Scientist: How does a binder grip a site where nonpolar valine and methionine side chains lie among negatively charged glutamates? The target is glycine cleavage system H protein from an FCB group bacterium.

Target sequence: MSSIPENVRYTETHEWVRKDGDRYLVGLTDHAQHEMGEIVMAELPEVGAEATKGDAMGGLEAVKTAEDFFSPLDGEVVAVNEELEANPSLINEEPFEGGWLFAVKASDDSQYDGLLTAEEYKIHIGE

Starting minibinder, 90 residues: SYRYRFEKALRRLLYFIVWIVKNRHAGRVTDEEIAGILFRFLLRTPDDILDDLIYETAKFLRDRGEYGVLKIFLEVAAAAIAEKARRRHQ

The predicted pose of the binder on its target:
């Protein structure tokens, strides 16, 4: 049974989004990291890159599979989790805390309100 | 910039190689799983940095006496090069 915090929003592609001052943190959901298994490598965007809602921003490599991750919002990448280069398993261990992927300064904050709530995400993943 | 892209790719691959060596020794990952991950990584690697990346990674493994992983890596590298060539001609 996946952890689905109520204090963040979700995408259909299994990213979570948490408001953090004037920016949004983005990471992989607990459901998705369970489905992937141990993550051994992360390809993150560059700071300063343009984020377009729905576009691939990078990728995650696990033992059995690889998946892209996507931007939930339009904006600019203002930070990336540099800990993931040496310790990508943080995504498995602390998906909502130390395992975050990147931060976006949104060009349109209203896009956040259109993201899935925890309840909607539970329905999306059949839980 | 070639240097930036190369150094970034090499650091990522070498962190993964260290993970492979540890987990293979412990029996937590099979040689088939190792080959699969390495193949996917090398196939995504830009063509212009691939040869240098393969060389430095093979050297890293050789210098540390990791000949089992080195053998797998070189076989996978050859397969990835061949697959990239096939994709360019399709």
């Amino acid at each position: 049974m996946s952890s689905i915090p109520e204090n963040v929003r979700y995408t259909e592609t299994h990213e979570w989004v948490r408001k953090d001052g004037d920016r949004y943190l983005v990471g992989l959901t607990d459901h998705a990291q369970h489905e992937m298994g141990e993550i051994v490598m992360a390809e993150l965007p560059e700071v300063g890159a343009e984020a377009t809602k729905g576009d691939a921003m990078g990728g995650l490599e696990a033992v059995k599979t690889a998946e892209d991750f996507f931007s939930p919002l339009d904006g600019e990448v203002v930070a990336v989790n540099e800990e993931l280069e040496a310790n990508p398993s943080l995504i498995n261990e602390e998906p909502f805390e130390g395992g975050w992927l990147f931060a976006v300064k949104a060009s349109d904050d209203s896009q956040y309100d259109g993201l899935l709530t925890a309840e909607e995400y539970k329905i999306h993943i059949g839980e | 910039s070639y240097r930036y892209r190369f150094e970034k790719a090499l650091r990522r691959l070498l962190y993964f190689i260290v993970w492979i060596v540890k987990n293979r020794h412990a029996g937590r990952v099979t040689d088939e799983e190792i080959a699969g991950i390495l193949f996917r990584f090398l196939l995504r690697t830009p063509d212009d940095i691939l040869d240098d990346l393969i060389y430095e990674t093979a050297k890293f493994l050789r210098d540390r006496g990791e000949y089992g992983v080195l053998k797998i890596f070189l076989e996978v590298a050859a397969a990835a090069i061949a697959e990239k060539a096939r994709r360019r001609h399709q």

Colleague: It has to cover the nonpolar surface while leaving those charges with partners or water. Every structure and change in binding discussed here is computed, not measured. Each candidate carries substitutions in the binder and is compared with the parent sequence, the best design so far.

Scientist: Binder Ile37, on the second helix, rests against target Val63. Would Ile37 to Asn bind better or worse than the parent sequence?

Colleague: Worse, by prediction, with no reliable bound arrangement. A polar amide probably makes a poor partner for valine's methyl groups.

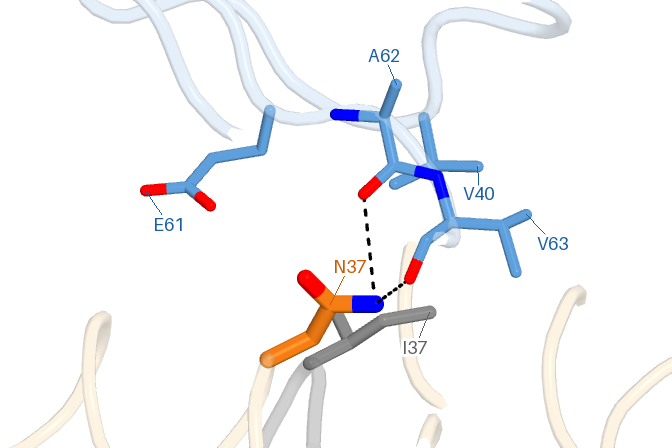
Ile37 to Asn near target Val40 and Val63, with the old side chain gray, the new one orange and target residues blue. These views use one predicted model apiece and draw its polar contacts as dashes; the text follows the consensus of the predictions, so the two can differ.

Scientist: Binder Arg40 lies against target Glu61, forms a salt bridge with it and hydrogen-bonds to the target's Ala62 backbone. How do you rate Arg40 to Gln?

Colleague: It probably underperforms the parent sequence by a wide margin, and its placement is uncertain. Glutamine can donate hydrogen bonds, but likely lacks the charge and reach this spot needs.

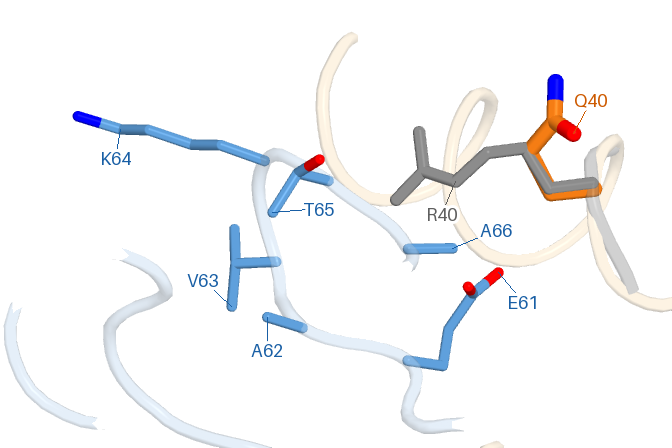
Arg40 to Gln, overlaid on the parent's pose, near target Glu61 and Ala62.

Scientist: Binder Arg12 leans on target Met41 and Glu43. How does Arg12 to Asn look, together with Arg40 to Asn opposite target Glu61?

Colleague: Poor; predicted binding deteriorates sharply, and no dependable complex emerges. Losing Arg40 might be enough to explain that, so the effect at position 12 is unclear.

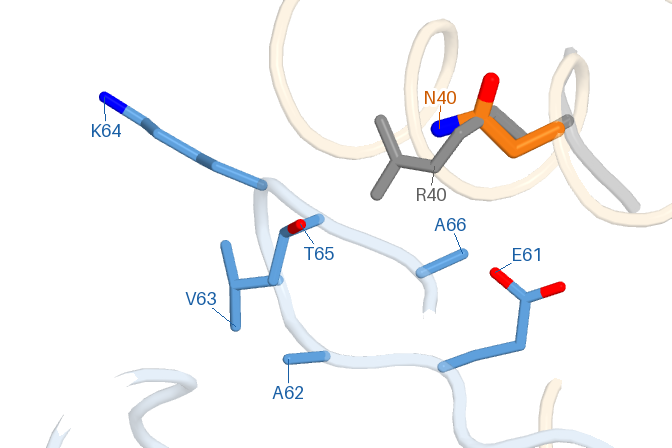
Arg40 to Asn, with target Glu61, Ala62 and Thr65.

Scientist: On the first helix, Tyr15 covers target Glu85 and Ala86, while Phe16 covers target Val40 and Met41. Would Tyr15 to Leu plus Phe16 to Asn make the binder better?

Colleague: Probably not; it looks far worse in the prediction, with no settled binding mode. Removing both rings and facing a nonpolar patch with an amide plausibly spoils the packing.

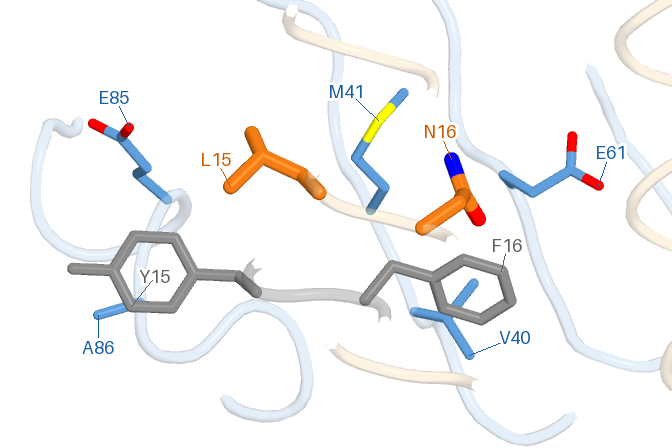
Tyr15 to Leu and Phe16 to Asn, with target Val40, Met41, Glu85 and Ala86.

Scientist: Binder Phe41 touches the target's Met41. If Phe41 to Met were built, would it beat the parent sequence?

Colleague: Probably not; they are predicted to be even. The new side chain touches target Met41 and Glu61, while binder Phe16 loses contact with target Met41. Gain and loss may cancel, and the substitution is not kept.

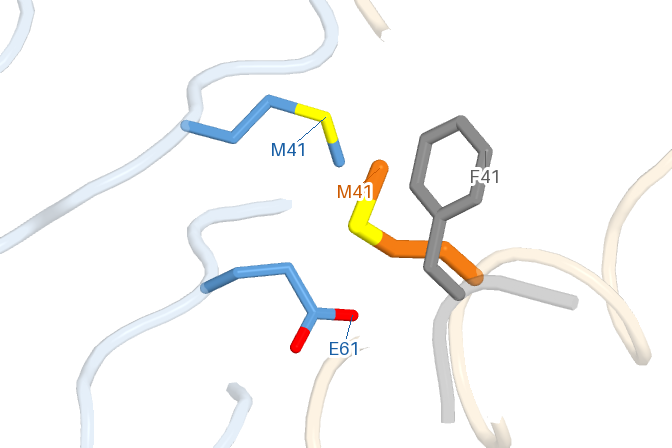
Binder Phe41 to Met, beside target Met41 and Glu61.

Scientist: Binder Arg11 forms a salt bridge with target Glu85, as Arg44 does with target Glu43 and Glu61. Suppose I claim that Arg11 to Glu plus Arg44 to Asp binds better. Do you agree?

Colleague: I disagree; it is expected to bind far worse. Its contacts cannot be assigned with confidence, but both substitutions put acids opposite acids, presumably turning attraction into repulsion.

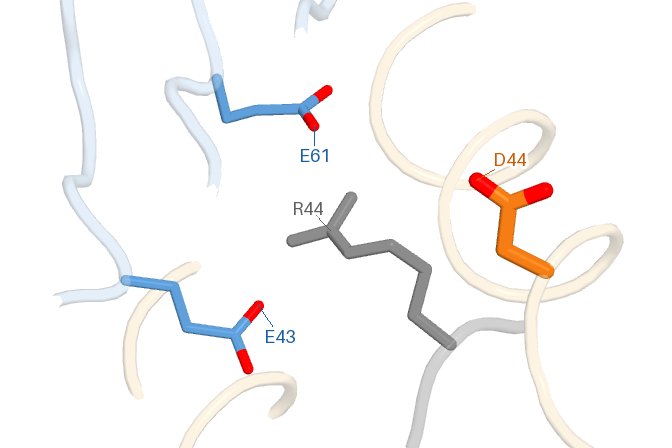
Arg44 to Asp, beside target Glu43 and Glu61.

Scientist: Back to binder Phe41, against target Met41. Would Phe41 to Val bind better or worse?

Colleague: Far better, by prediction, and this becomes the parent sequence. Valine touches target Met41 and Glu61. Methionine does too, without benefit, so the contacts alone don't explain the gain. Perhaps a compact, branched side chain lets the helix seat more comfortably.

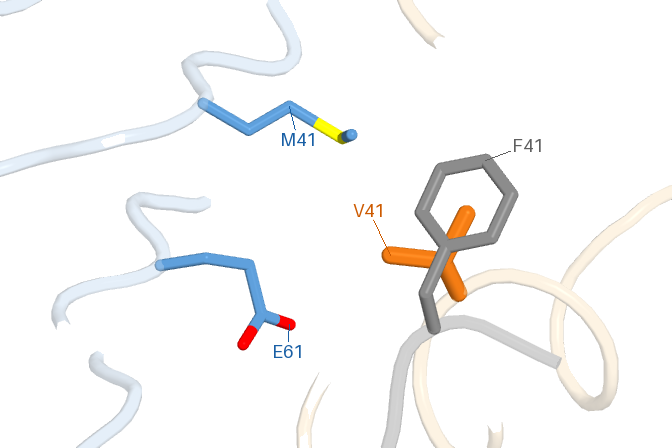
Binder Phe41 to Val, beside target Met41 and Glu61.

Scientist: In this parent, Arg12 touches target Met41 and forms a salt bridge with target Glu43, and binder Glu33 rests on target Val63. How do you assess Arg12 to Ile with Glu33 to Gln?

Colleague: It probably underperforms the parent sequence. Ile12 keeps target Met41 and exchanges Glu43 for Glu85, while Gln33 only grazes target Val63. Either the missing salt bridge or the looser packing could be responsible.

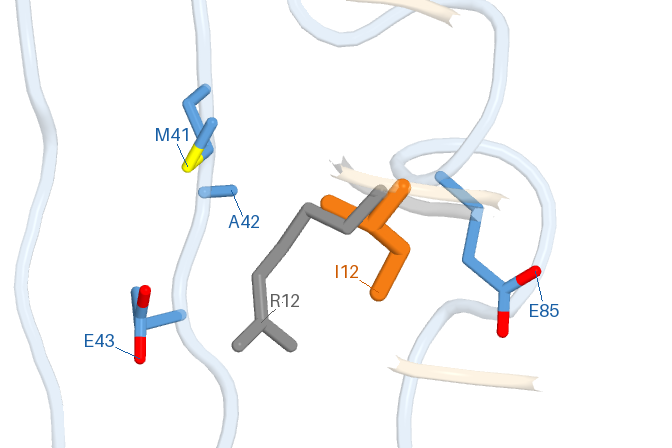
Arg12 to Ile, with target Met41, Glu43 and Glu85.

Scientist: Binder Ile37 now meets target Val40 and Val63, and Val41 meets target Met41 and Glu61. How does Ile37 to Val with Val41 to Leu look?

Colleague: Poor; computed binding weakens. Val37 keeps only target Val63, Leu41 keeps the same partners, and binder Arg40 loses a contact with target Ala66. The pair just moves a carbon between positions, which suggests that shape matters beyond overall hydrophobicity.

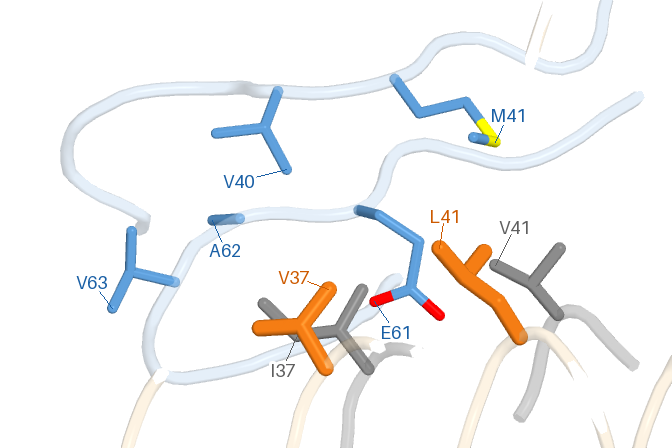
Ile37 to Val and Val41 to Leu, with target Val40, Met41, Glu61 and Val63.

Scientist: Binder Tyr15 lies over target Glu85 and Ala86, and Arg44 both packs and pairs charges with target Glu43 and Glu61. Would Tyr15 to Asn plus Arg44 to Lys help?

Colleague: Probably not; the prediction is worse. Asn15 hydrogen-bonds to the target's Glu85 backbone and touches Ala86. Lys44 retains the salt bridges without the packing. The new hydrogen bond apparently cannot repay the reduced surface contact.

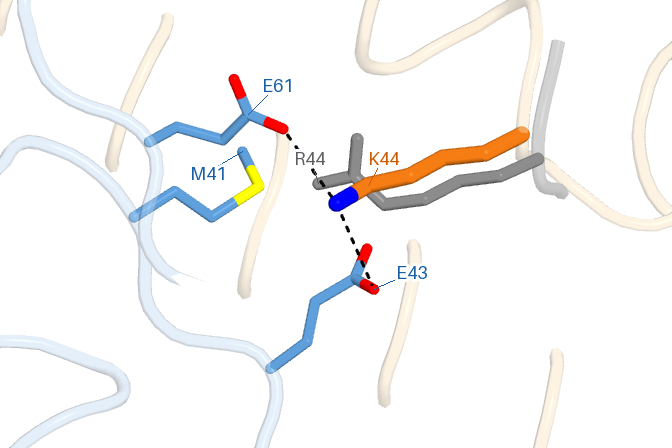
Arg44 to Lys, with target Met41, Glu43 and Glu61.

Scientist: Binder Leu13 hardly reaches target Met41. If Leu13 to Phe were combined with Arg44 to Lys, opposite those same glutamates, would that beat the parent sequence?

Colleague: Most likely, yes, and both substitutions carry forward. Phe13 has no persistent target contact, Lys44 pairs only with target Glu61, and binder Arg40 leaves target Ala66. These contacts don't explain the predicted gain; Phe13 might act through the binder's own packing.

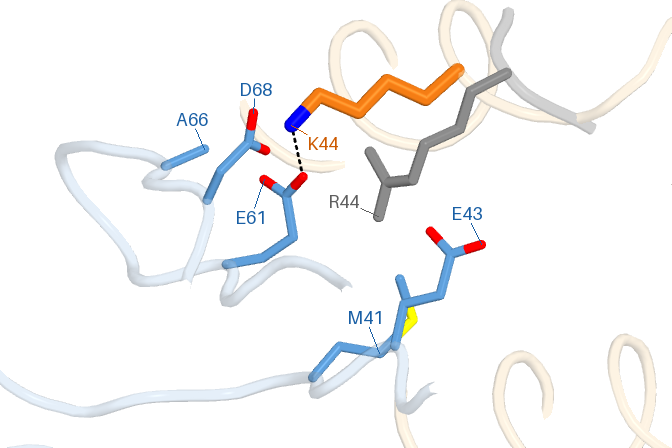
Arg44 to Lys, with target Glu43, Glu61 and Ala66.

Scientist: Binder Trp19 hydrogen-bonds to target Glu38 and spreads across target Glu38, Val40 and Val63. My claim is that Trp19 to Met binds better. Agree or disagree?

Colleague: Disagree; predicted binding is far worse. Methionine still touches Glu38 and Val40, but loses Val63 and the hydrogen bond. Binder Arg28 and Lys44 gain salt bridges to target Glu38 and Glu43 respectively, and binder Val29 reaches Val63. These seem no substitute for the indole's broad face and NH donor.

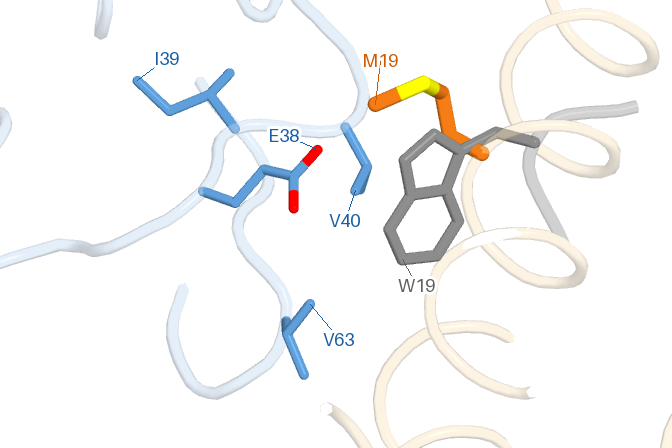
Trp19 to Met, with target Glu38, Val40 and Val63.

Scientist: Would Tyr15 to Ile alone, where the ring covers target Glu85 and Ala86, bind better or worse?

Colleague: Far worse, by prediction. Isoleucine touches the same residues, though binder Arg12 slips off target Glu43. That hardly explains so large a drop. A long, flat ring may cover this target helix in a way smaller side chains cannot.

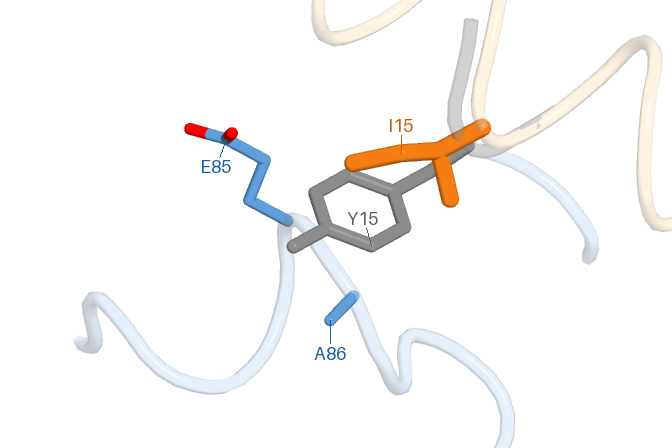
Tyr15 to Ile, beside target Glu85 and Ala86.

Scientist: Take binder Trp19, over target Glu38, Val40 and Val63, and binder Val41, against target Met41 and Glu61. How do you judge Trp19 to Arg with Val41 to His?

Colleague: It probably falls far below the parent sequence, and no trustworthy docked structure results. Arginine could in principle pair with Glu38, but both substitutions bring polar groups to places that seem to need nonpolar packing.

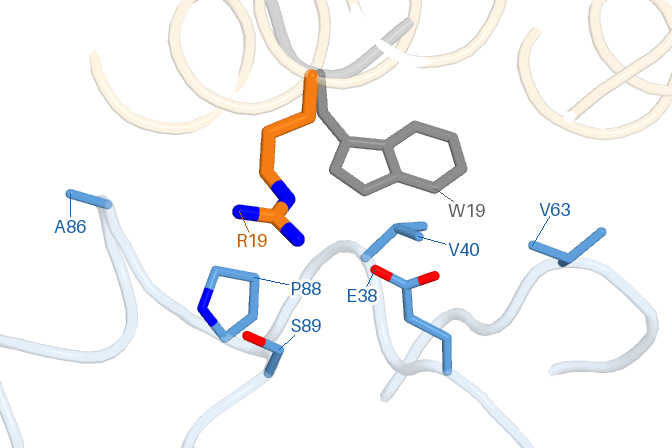
Trp19 to Arg, overlaid on the parent's pose, near target Glu38, Val40 and Val63.

Scientist: Binder Arg12 touches target Met41 and Glu43, and Phe16 touches target Val40 and Met41. How does Arg12 to Leu with Phe16 to Leu look?

Colleague: Promising: predicted binding improves, making this the parent sequence. Leu12 contacts target Met41 and Glu85, and Leu16 keeps the ring's partners. Arg12 has no salt bridge in the outgoing parent, so leucine may cover Met41 at little cost, though neither substitution can be credited alone.

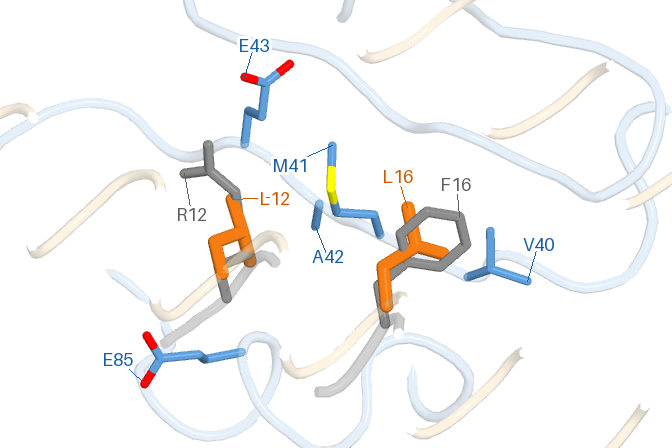
Arg12 to Leu and Phe16 to Leu, with target Val40, Met41, Glu43 and Glu85.

Scientist: Binder Arg40 now pairs with target Glu61, hydrogen-bonds to the target backbone at Ala62 and Thr65, and leans on Thr65. Would Arg40 to His help, with Leu12 to Arg beside target Met41 and Glu85?

Colleague: Probably not; it looks far worse in the prediction. His40 touches and hydrogen-bonds to Glu61, but lacks the salt bridge and backbone bonds. Arg12 returns to target Met41 and Glu43, and binder Leu16 loses Met41. Histidine's shorter reach likely hurts, and the reversion may too.

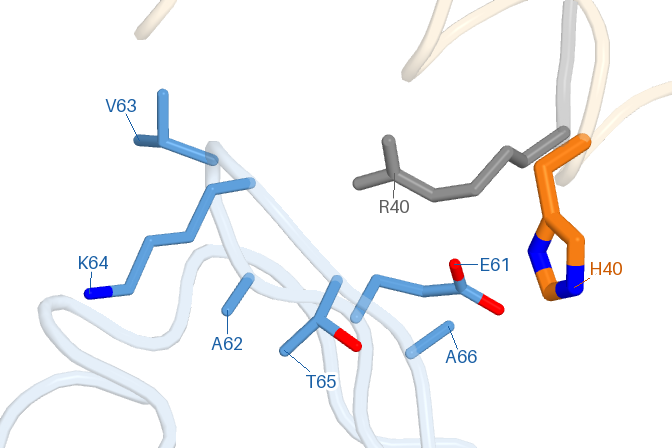
Arg40 to His, with target Glu61, Ala62 and Thr65.

Scientist: Starting from those same parent contacts, would a binder built with Leu12 to Val and Arg40 to Met come out ahead?

Colleague: Probably not; it is expected to fall far short, and its position on the target is unresolved. Methionine is long but offers neither charge nor a hydrogen-bond donor, a plausible cause. Valine's share is unknown.

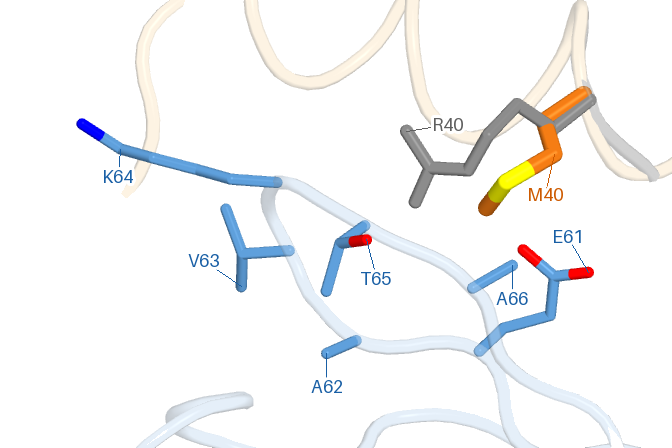
Arg40 to Met, overlaid on the parent's pose, near target Glu61, Ala62 and Thr65.

Scientist: Val29, in a binder loop, just brushes target Val63. Say I claim that Val29 to Ile binds better. Do you agree?

Colleague: I disagree; it is predicted to be about equal, so valine stays. Ile29 still only skims Val63, and binder Trp19 loses its contact there. The position seems too peripheral for an extra carbon to help.

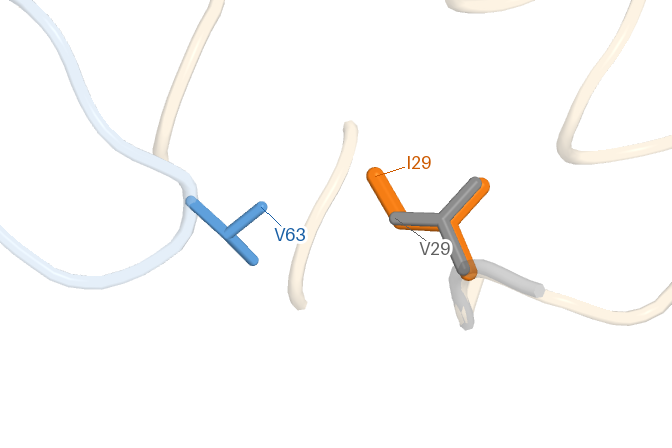
Val29 to Ile, beside target Val63.

Scientist: Binder Arg11 lies along target Glu85 in a salt bridge, and Tyr15 covers target Glu85 and Ala86. Would Arg11 to Tyr with Tyr15 to Thr bind better or worse?

Colleague: Worse, by prediction. Tyr11 touches Glu85 without pairing its charge, and Thr15 scarcely reaches either target residue. Both losses may contribute.

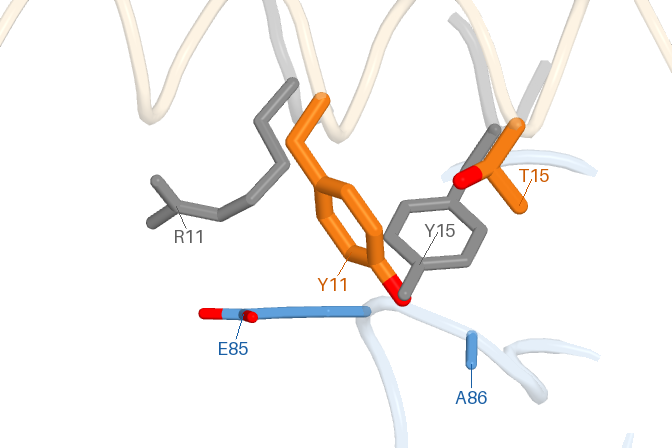
Arg11 to Tyr and Tyr15 to Thr, beside target Glu85 and Ala86.

Scientist: Which candidate ranks highest overall?

Colleague: The one carrying Arg12 to Leu, Leu13 to Phe, Phe16 to Leu, Phe41 to Val and Arg44 to Lys. It is predicted to bind far better than the start, with a confidently modelled interface.

Its sequence is: SYRYRFEKALRLFLYLIVWIVKNRHAGRVTDEEIAGILFRVLLKTPDDILDDLIYETAKFLRDRGEYGVLKIFLEVAAAAIAEKARRRHQ

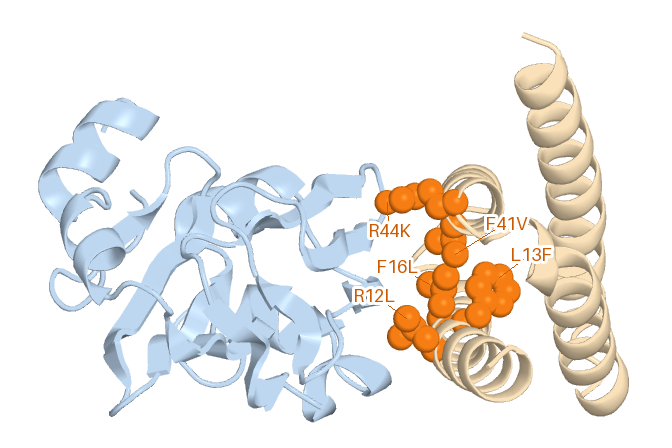
The final complex, with the target pale blue, the binder pale orange and side chains that differ from the start as orange spheres.

Scientist: So what does this target want from a binder?

Colleague: The predictions favor arginine at binder position 40, joining target Glu61 to the nearby backbone; tryptophan at 19, spanning target Glu38, Val40 and Val63; and tyrosine at 15, over target Glu85 and Ala86. A lone substitution at each carries a large predicted cost.

They also favor well-fitted nonpolar side chains: compact valine at 41 against target Met41, and isoleucine at 37 against target Val63. Leucines at 12 and 16 are supported only as a pair, as is Phe13 with Lys44. Positive charge at 11 and 44 appears to suit the target's glutamates.

They argue against acids facing those glutamates, polar groups on the nonpolar patch, and smaller replacements for Tyr15, Trp19 or Arg40, even when a replacement still touches the same target residues.